# Substitutions in a minibinder against a cell wall hydrolase

A tryptophan, with its broad aromatic ring, stands out at the site on this target, a cell wall hydrolase. The binder is a helical protein of 92 residues.

Target sequence: MDMQSLELDVACYATAVYHEVNTRSLEEKVGVINVIRNRLHSGLWGYSVCSVVYANNQFAVQDQSHSPVNEKAYLETKLLVIDTIVHNKYANPVANALYFHDDSIPPKKVWFGKRKKTHIGRMVFY

Starting binder: SELTPEEQKEHLKRILASIKVLMGELGEYMAEFAKEAPKMSPEKRAKEAKERAEGISAFAQLLEKVAKGVKTPDPAALEQIPSAPRQVQALL

Co-folded model of the target and the binder:
């Protein structure tokens, strides 16, 4: 993977994590990073990190396009992505999860009921 | 960048493998329901059956989107995200 392709991947991961879970714990953020990676490996949401992140109505990245309001937090998010994806610093806390939501929302009970649910903080991954 | 023919073949292989896994999970979900349904009250069985029907519908919708994506190159798929950030689109 060349540096330009890696730079794009990190930016798209970080955009998703920043807008979805910026205020959450480290483990919750690593969980979201791994959901994106699991989706990438599945091929079902496209063949690039950015196609996964920008797939229609999947992540809260619409209208946050022009710049992150908190540049320091965004940089810290990019560093976390690098640590997770490039350096493999953190174990995958969510196994093969493809979905997540806040635990205040009742879980959808469709076929996802067979998937192992992993609770991290106030989030549910499945 | 555009996928080479070899990369496209590998991508399709990943899609098919993933569909097989999800089909298996759905099959186990339905088999579990079939085993447990006779033990349920009629009201609980109807509620659980409705949830399974919604799951089948959701899976069919996922397959439909995947089939459209396989026929549409990634740049065209990204054009169907009209609110995608200009900075990120410039990177793609």
């Amino acid at each position: 993977m060349d540096m330009q392709s890696l730079e794009l991947d990190v930016a798209c991961y970080a955009t998703a994590v920043y807008h979805e879970v910026n205020t959450r714990s480290l483990e919750e953020k690593v969980g979201v990073i791994n959901v994106i990676r699991n989706r990438l490996h599945s091929g079902l949401w496209g063949y690039s990190v950015c196609s996964v992140v920008y797939a229609n109505n999947q992540f809260a990245v619409q209208d946050q396009s022009h710049s992150p309001v908190n540049e320091k937090a965004y940089l810290e998010t990019k560093l976390l992505v690098i640590d997770t994806i490039v350096h493999n610093k953190y174990a995958n806390p969510v196994a093969n999860a493809l979905y997540f939501h806040d635990d205040s929302i009742p879980p959808k009970k469709v076929w996802f009921g067979k998937r192992k649910k992993t609770h991290i903080g106030r989030m549910v991954f499945y | 960048s555009e996928l080479t023919p070899e990369e496209q073949k590998e991508h399709l292989k990943r899609i098919l493998a993933s569909i097989k896994v999800l089909m298996g999970e759905l099959g186990e979900y339905m088999a579990e329901f079939a085993k447990e349904a006779p033990k349920m009250s009629p009201e609980k069985r109807a509620k659980e059956a409705k949830e399974r029907a919604e799951g089948i519908s959701a899976f069919a919708q996922l397959l439909e989107k995947v089939a459209k994506g396989v026929k549409t190159p990634d740049p065209a798929a990204l054009e169907q995200i009209p609110s995608a950030p200009r900075q990120v689109q410039a990177l793609l």

Nothing here is measured in the laboratory: structures and binding effects are all computed predictions.

In the starting model, binder L22, L26, Y29, A58, F59 and L62 gather around that tryptophan, target W111, while binder E25 pairs with target R115. Binder L3, H11, I15, S18, V66 and D74 meet a second patch, running from target S42 to Y47.

Each design makes substitutions in the best binder so far, called the working design. They carry forward only if predicted binding improves.

## Design 1

Can I order R14L, F59I and P85Y without expecting to lose binding?

Result: No, binding is predicted to drop, and the variant has no reliable placement on the target. Binder F59, in helix 2, originally rests against target W111, so losing its ring may cost aromatic packing. Binder R14 only grazes the target and P85 makes no consistent contact, but their effects cannot be separated out.

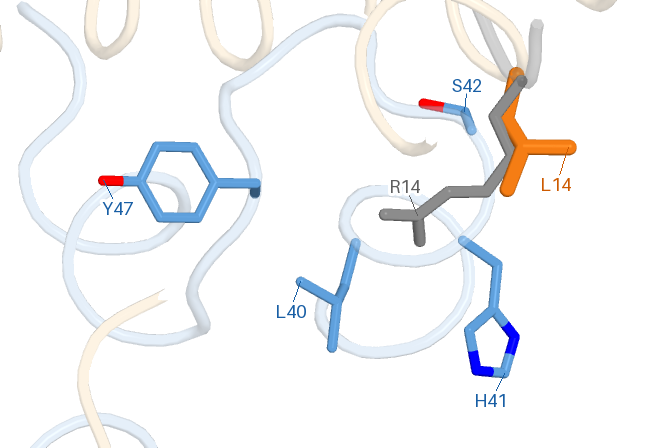
R14L overlaid on the earlier pose near target L40, H41, S42 and Y47, with the old side chain gray, the new one orange and target residues blue. In every panel, a dashed line is a polar contact in that particular model; the text goes by what most predictions agree on, which may be fewer bonds.

## Design 2

Following R14Q, E25W and I81Y, how does predicted binding compare with the working design?

Result: It is far worse, with no dependable model of the complex. Binder E25, in helix 1, forms a salt bridge with target R115 that uncharged tryptophan cannot reproduce. That is one plausible cost among the three substitutions.

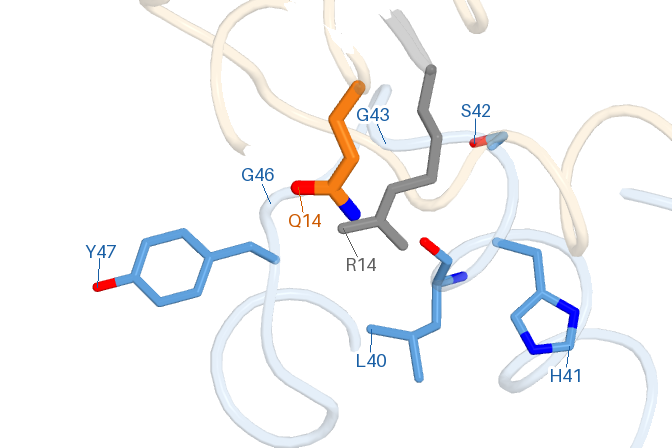
R14Q overlaid on the earlier pose near target L40, H41, S42 and Y47.

## Design 3

Which word fits the I15D variant's predicted binding: stronger or weaker?

Result: Weaker. Binder I15, in helix 1, lies against target G43, a loop residue with no side chain. Aspartate would bring a charge to that close contact, where shedding water is probably costly, although the variant's placement is uncertain.

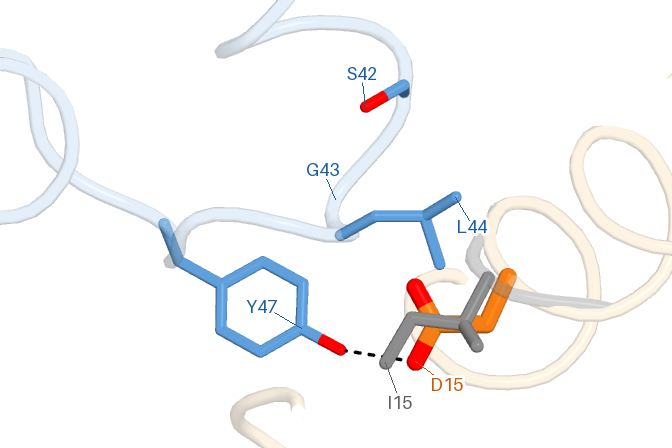
I15D beside target S42, G43, L44 and Y47.

## Design 4

Are H11A, E32V and L91M predicted to let the binder engage the target more strongly?

Result: No, far less strongly, and no clear binding arrangement emerges. Of the three original binder residues, only H11 makes steady contact, fitting against target G43, G46 and Y47. Alanine probably leaves that space unfilled, though the other substitutions may contribute.

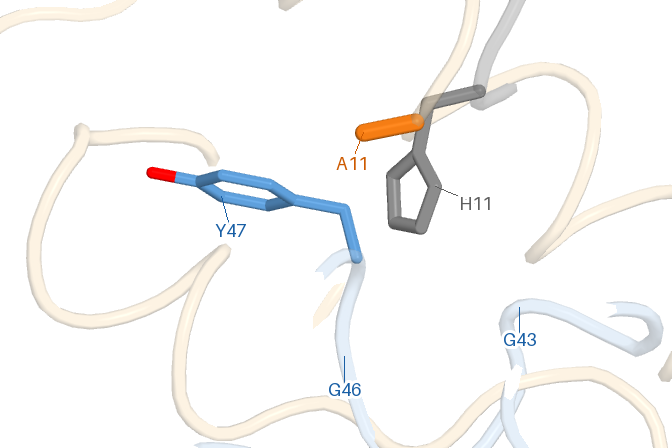
H11A overlaid on the earlier pose beside target G43, G46 and Y47.

## Design 5

Can I order L3F, Y29R and E32Y without expecting to lose binding?

Result: No, predicted binding drops sharply. Binder L3, in a loop, touches target Y47. Binder Y29 lies against target W111 and K114 and hydrogen-bonds to the backbone of target K109. Arginine might be repelled by those lysines, but the new complex is too uncertain to confirm this.

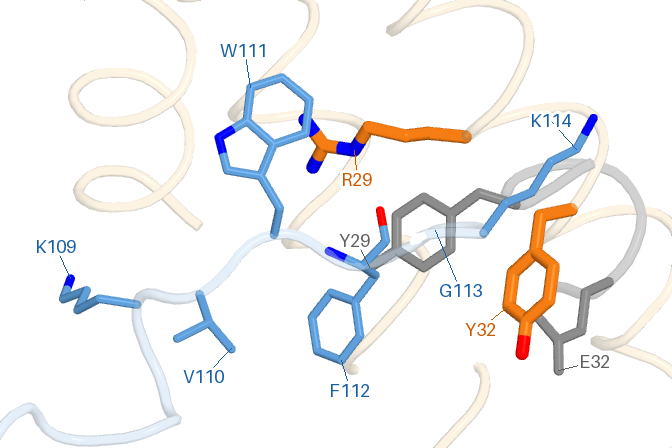
Y29R and E32Y near target K109, W111, F112 and K114.

## Design 6

Following R52F, how does predicted binding compare with the working design?

Result: It is better, and R52F carries forward. Neither arginine nor phenylalanine at this helix 2 position touches the target consistently. The binder shifts, however, and its L62 gains contact with target W45. The benefit may be indirect, perhaps through how the helices settle together.

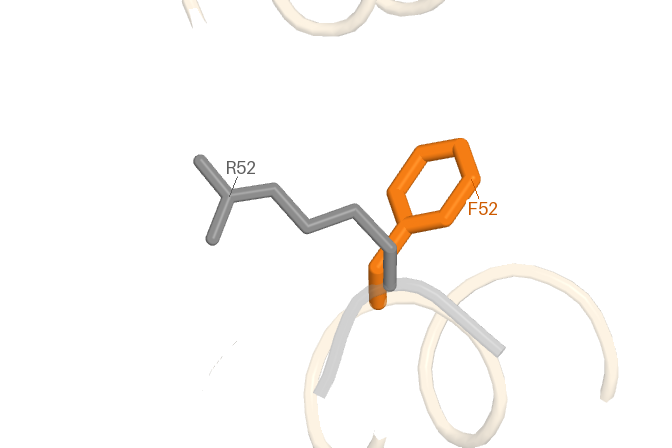
R52F, with no target residue close enough to be drawn.

## Design 7

Which word fits predicted binding after S18I, Y29Q and A58M: stronger or weaker?

Result: Much weaker, with no trustworthy placement. Binder S18 fits against target S42 and L44 and hydrogen-bonds to the S42 backbone. Isoleucine adds bulk and lacks a hydroxyl, a likely liability. Binder Y29 also gives up the ring that meets target K114, while A58M enlarges a residue skimming target W111.

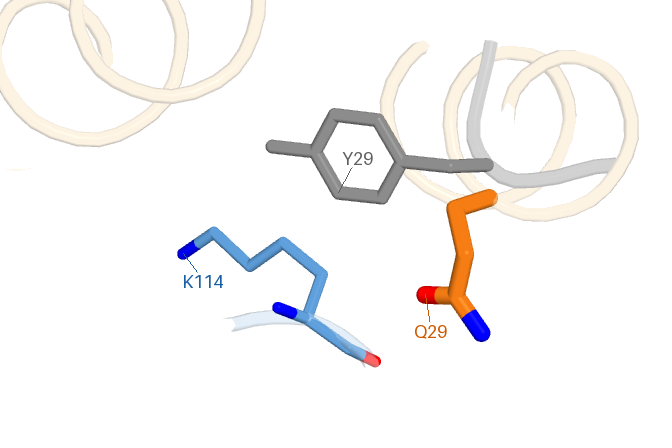
Y29Q overlaid on the earlier pose beside target K114.

## Design 8

Are S18K, G55V and L91Q predicted to let the binder engage the target more strongly?

Result: No, less strongly, and the new contacts are unresolved. A long, charged lysine may fit poorly where binder S18 meets the backbone of target S42. Valine also adds branching where binder G55 brushes target V110 and W111, so crowding is possible at either spot.

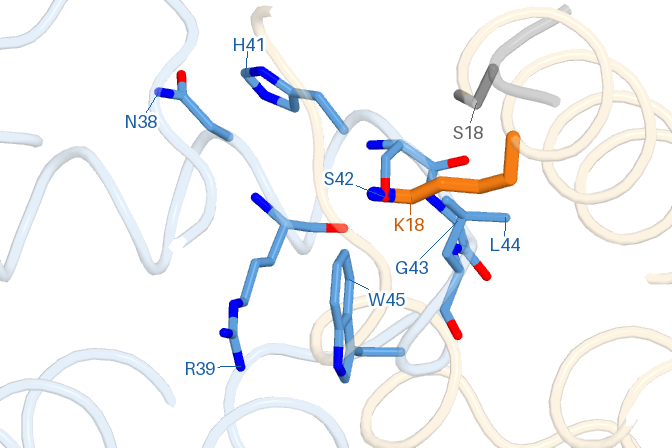
S18K overlaid on the earlier pose near target R39, S42, L44 and W45.

## Design 9

Can I order R14H, G55Y and R86V without expecting to lose binding?

Result: No, a large drop is predicted. Binder R14 lies along target H41, S42 and G43 in the working design. Histidine may lack its reach, and tyrosine at binder position 55 may crowd target W111. Without a reliable complex, both ideas remain tentative.

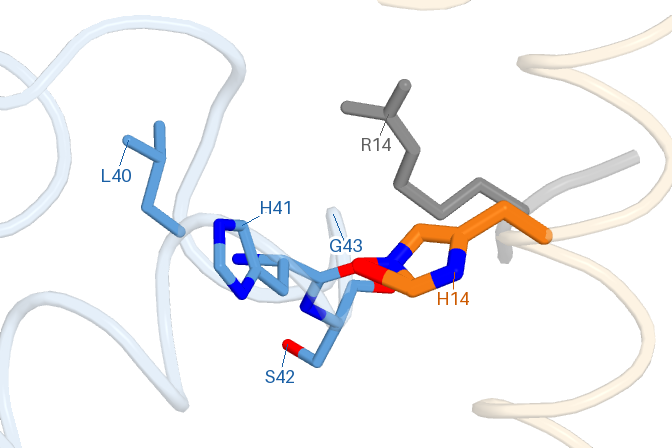
R14H beside target L40, H41, S42 and G43.

## Design 10

Following L3Y, R14Y and L78W, how does predicted binding compare with the working design?

Result: It is far worse, with no convincing placement. All three original residues make contact: binder L3 with target Y47, binder R14 with target H41 to G43, and binder L78, in helix 3, with target L8 and C50. Bulky, rigid rings may disturb any of these fits.

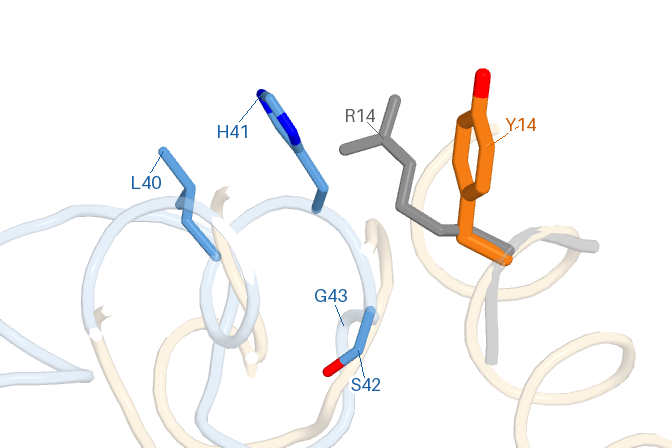
R14Y overlaid on the earlier pose beside target L40, H41, S42 and G43.

## Design 11

Which word fits predicted binding after E51L, L62R and L91F: stronger or weaker?

Result: Much weaker, and the bound arrangement is uncertain. Binder L62, in helix 2, nestles against target L44 and W45, a hydrophobic surface that probably suits arginine poorly. Binder E51 and L91 have little or no steady contact, although their substitutions could still matter.

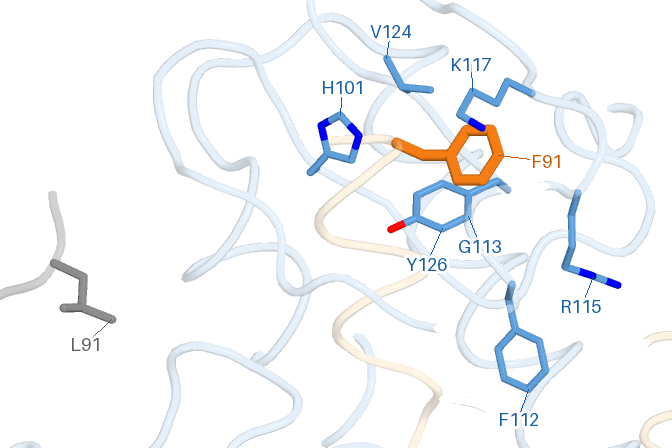
L91F overlaid on the earlier pose near target H101, F112, R115 and Y126.

## Design 12

Are G55A, P85I and Q89S predicted to let the binder engage the target more strongly?

Result: Yes, far more strongly, and all three carry forward. Binder A55 rests against target W111, which glycine only grazed, while binder I85 and S89, in helix 3, make no steady contact. The binder shifts: its E7 and E10 reach target Y47, its H11 hydrogen-bonds to the backbone of target G43, and its R14 leaves target S42. No single substitution can take the credit.

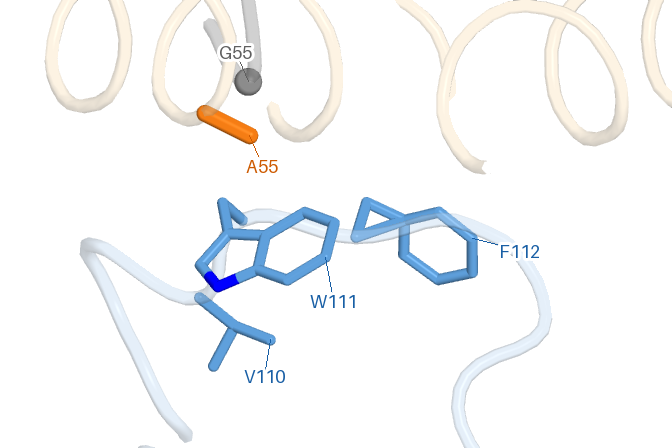
G55A beside target V110, W111 and F112.

## Design 13

Can I order S18T, A55G and S89Q without expecting to lose binding?

Result: Yes, binding is predicted to improve, and this becomes the working design. Binder T18 keeps serine's backbone hydrogen bond to target S42 and its contacts with target S42 and L44, perhaps fitting more snugly through its extra methyl group. The other two substitutions are reversions, so binder A55 and S89 are dispensable here. The contacts alone do not explain the gain.

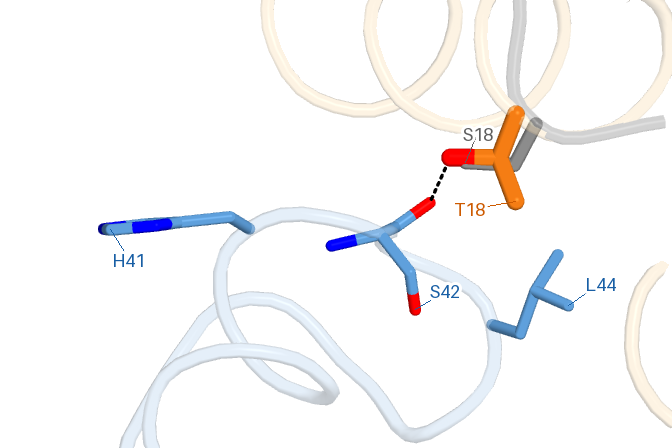
S18T beside target H41, S42 and L44.

## Design 14

Following H11I, how does predicted binding compare with the working design?

Result: It is far worse, leaving no dependable complex. Binder H11 fits against target G43, G46 and Y47 and hydrogen-bonds to the G43 backbone. Isoleucine has neither a flat ring nor polar side-chain atoms, suggesting that this loop needs more than hydrophobic bulk.

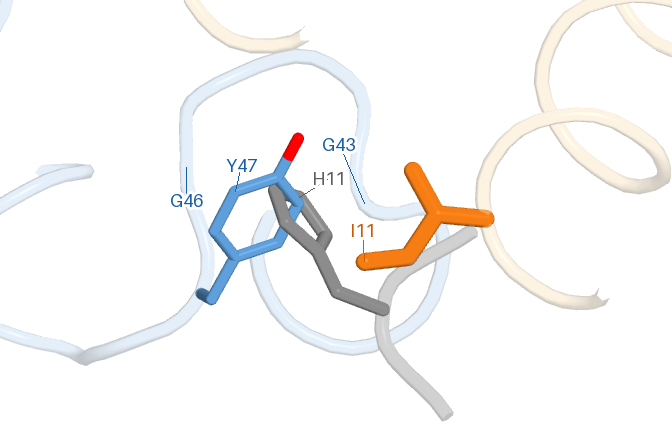
H11I beside target G43, G46 and Y47.

## Design 15

Which word fits the E51R variant's predicted binding: stronger or weaker?

Result: Much weaker. In the working design, binder E51, in helix 2, forms a salt bridge with target K114. Reversing the charge probably turns attraction into repulsion, though the variant cannot be placed reliably.

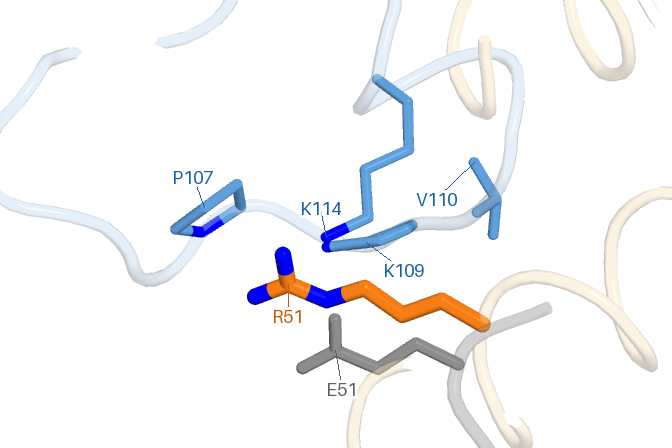
E51R overlaid on the earlier pose near target P107, K109, V110 and K114.

## Design 16

Are H11L, R14N and E54L predicted to let the binder engage the target more strongly?

Result: No, far less strongly, with the new contacts unresolved. Binder H11 and R14 hydrogen-bond to the backbones of target G43 and L40, respectively. Leucine's side chain cannot form such a bond, and asparagine may be too short. Binder E54 has no consistent contact to lose.

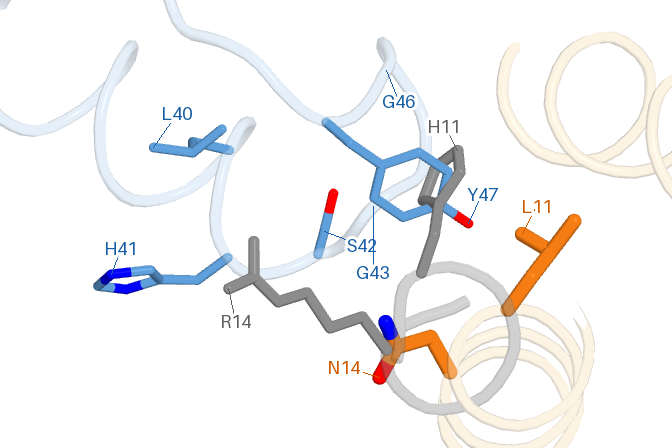
R14N and H11L near target L40, G43, G46 and Y47.

## Design 17

Can I order R14N alone without expecting to lose binding?

Result: No, binding is predicted to drop. Binder R14 reaches target Y47 and the backbone of target L40, whereas asparagine only brushes target H41 and S42. Binder E7 and E10 also lose target Y47, and binder H11 loses its packing on target G43, although binder L62 gains target L44. Arginine's reach seems to help seat helix 1.

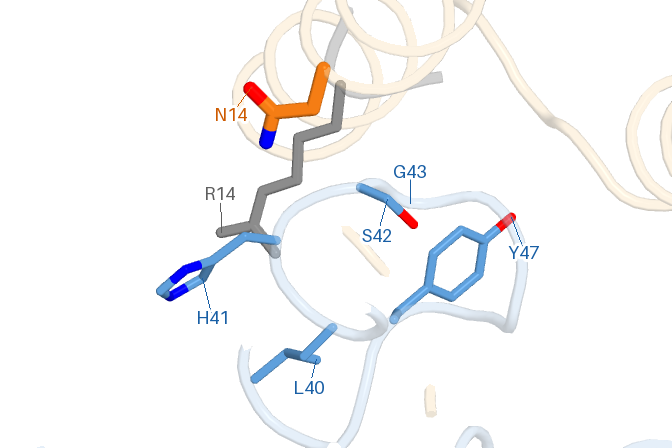
R14N near target L40, H41, S42 and Y47.

## Design 18

Following I15Y, how does predicted binding compare with the working design?

Result: It is far worse. Binder I15 sits against target G43, but tyrosine meets target L44 instead. Binder E7 and E10 come away from target Y47, and binder H11 no longer packs against target G43. The larger ring may nudge helix 1 out of position along the loop.

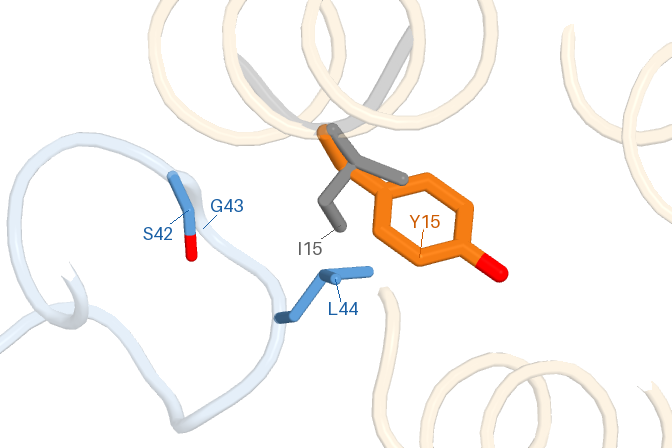
I15Y beside target S42, G43 and L44.

## Design 19

Which word fits predicted binding after E25D, L26S and K65G: stronger or weaker?

Result: Much weaker. Binder D25 keeps the salt bridge to target R115, but neither it nor binder S26 retains contact with target W111. Binder R14 loses its hydrogen bond to target L40, while binder L62 gains target L44. Uncovering the tryptophan is a likely cost. Binder K65 only grazes target N56, but glycine there may loosen helix 2.

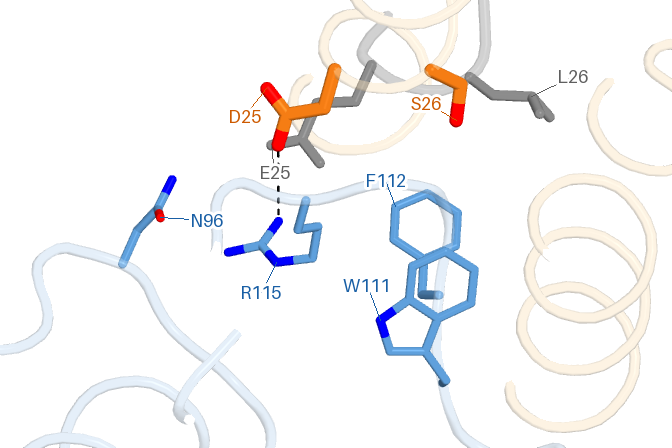
E25D and L26S near target N96, W111, F112 and R115.

## The best design

Design 13 is the best overall, with far better predicted binding than the start. It differs from the starting binder by S18T, R52F and P85I, and only T18 of these touches the target steadily.

Final binder: SELTPEEQKEHLKRILATIKVLMGELGEYMAEFAKEAPKMSPEKRAKEAKEFAEGISAFAQLLEKVAKGVKTPDPAALEQIPSAIRQVQALL

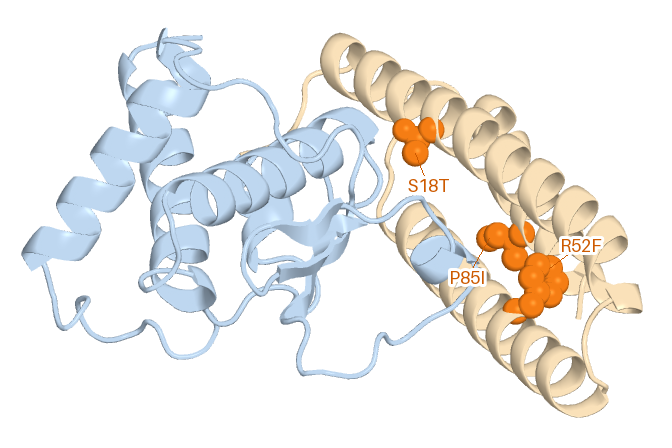
The whole final complex, with the target pale blue, the binder pale orange and side chains that differ from the start as orange spheres.

## What this target wants

Along target L40 to Y47, the predictions favor a close fit with hydrogen bonds to the backbone. The binder supplies a polar ring at H11, a long donor at R14, a compact hydrophobic side chain at I15 and a small hydroxyl-bearing one at T18. Binder L3, E7 and E10 flank target Y47, while hydrophobic binder L62 and V66 cover target W45 and L44.

Around target W111 and F112, the predictions favor hydrophobic cover from binder L22, L26 and F59, bordered by glutamates: binder E25 for target R115, and binder E48 and E51 for target K114, which also meets the ring of binder Y29. Binder F52 and, less certainly, I85 appear worth keeping despite their lack of steady contact.

Single substitutions argue against aspartate or tyrosine at binder position 15, isoleucine at 11, asparagine at 14 and arginine at 51. Combined substitutions suggest, more tentatively, avoiding large side chains at binder positions 18 and 55, a charge at 62, and smaller side chains at 25, 26 and 59.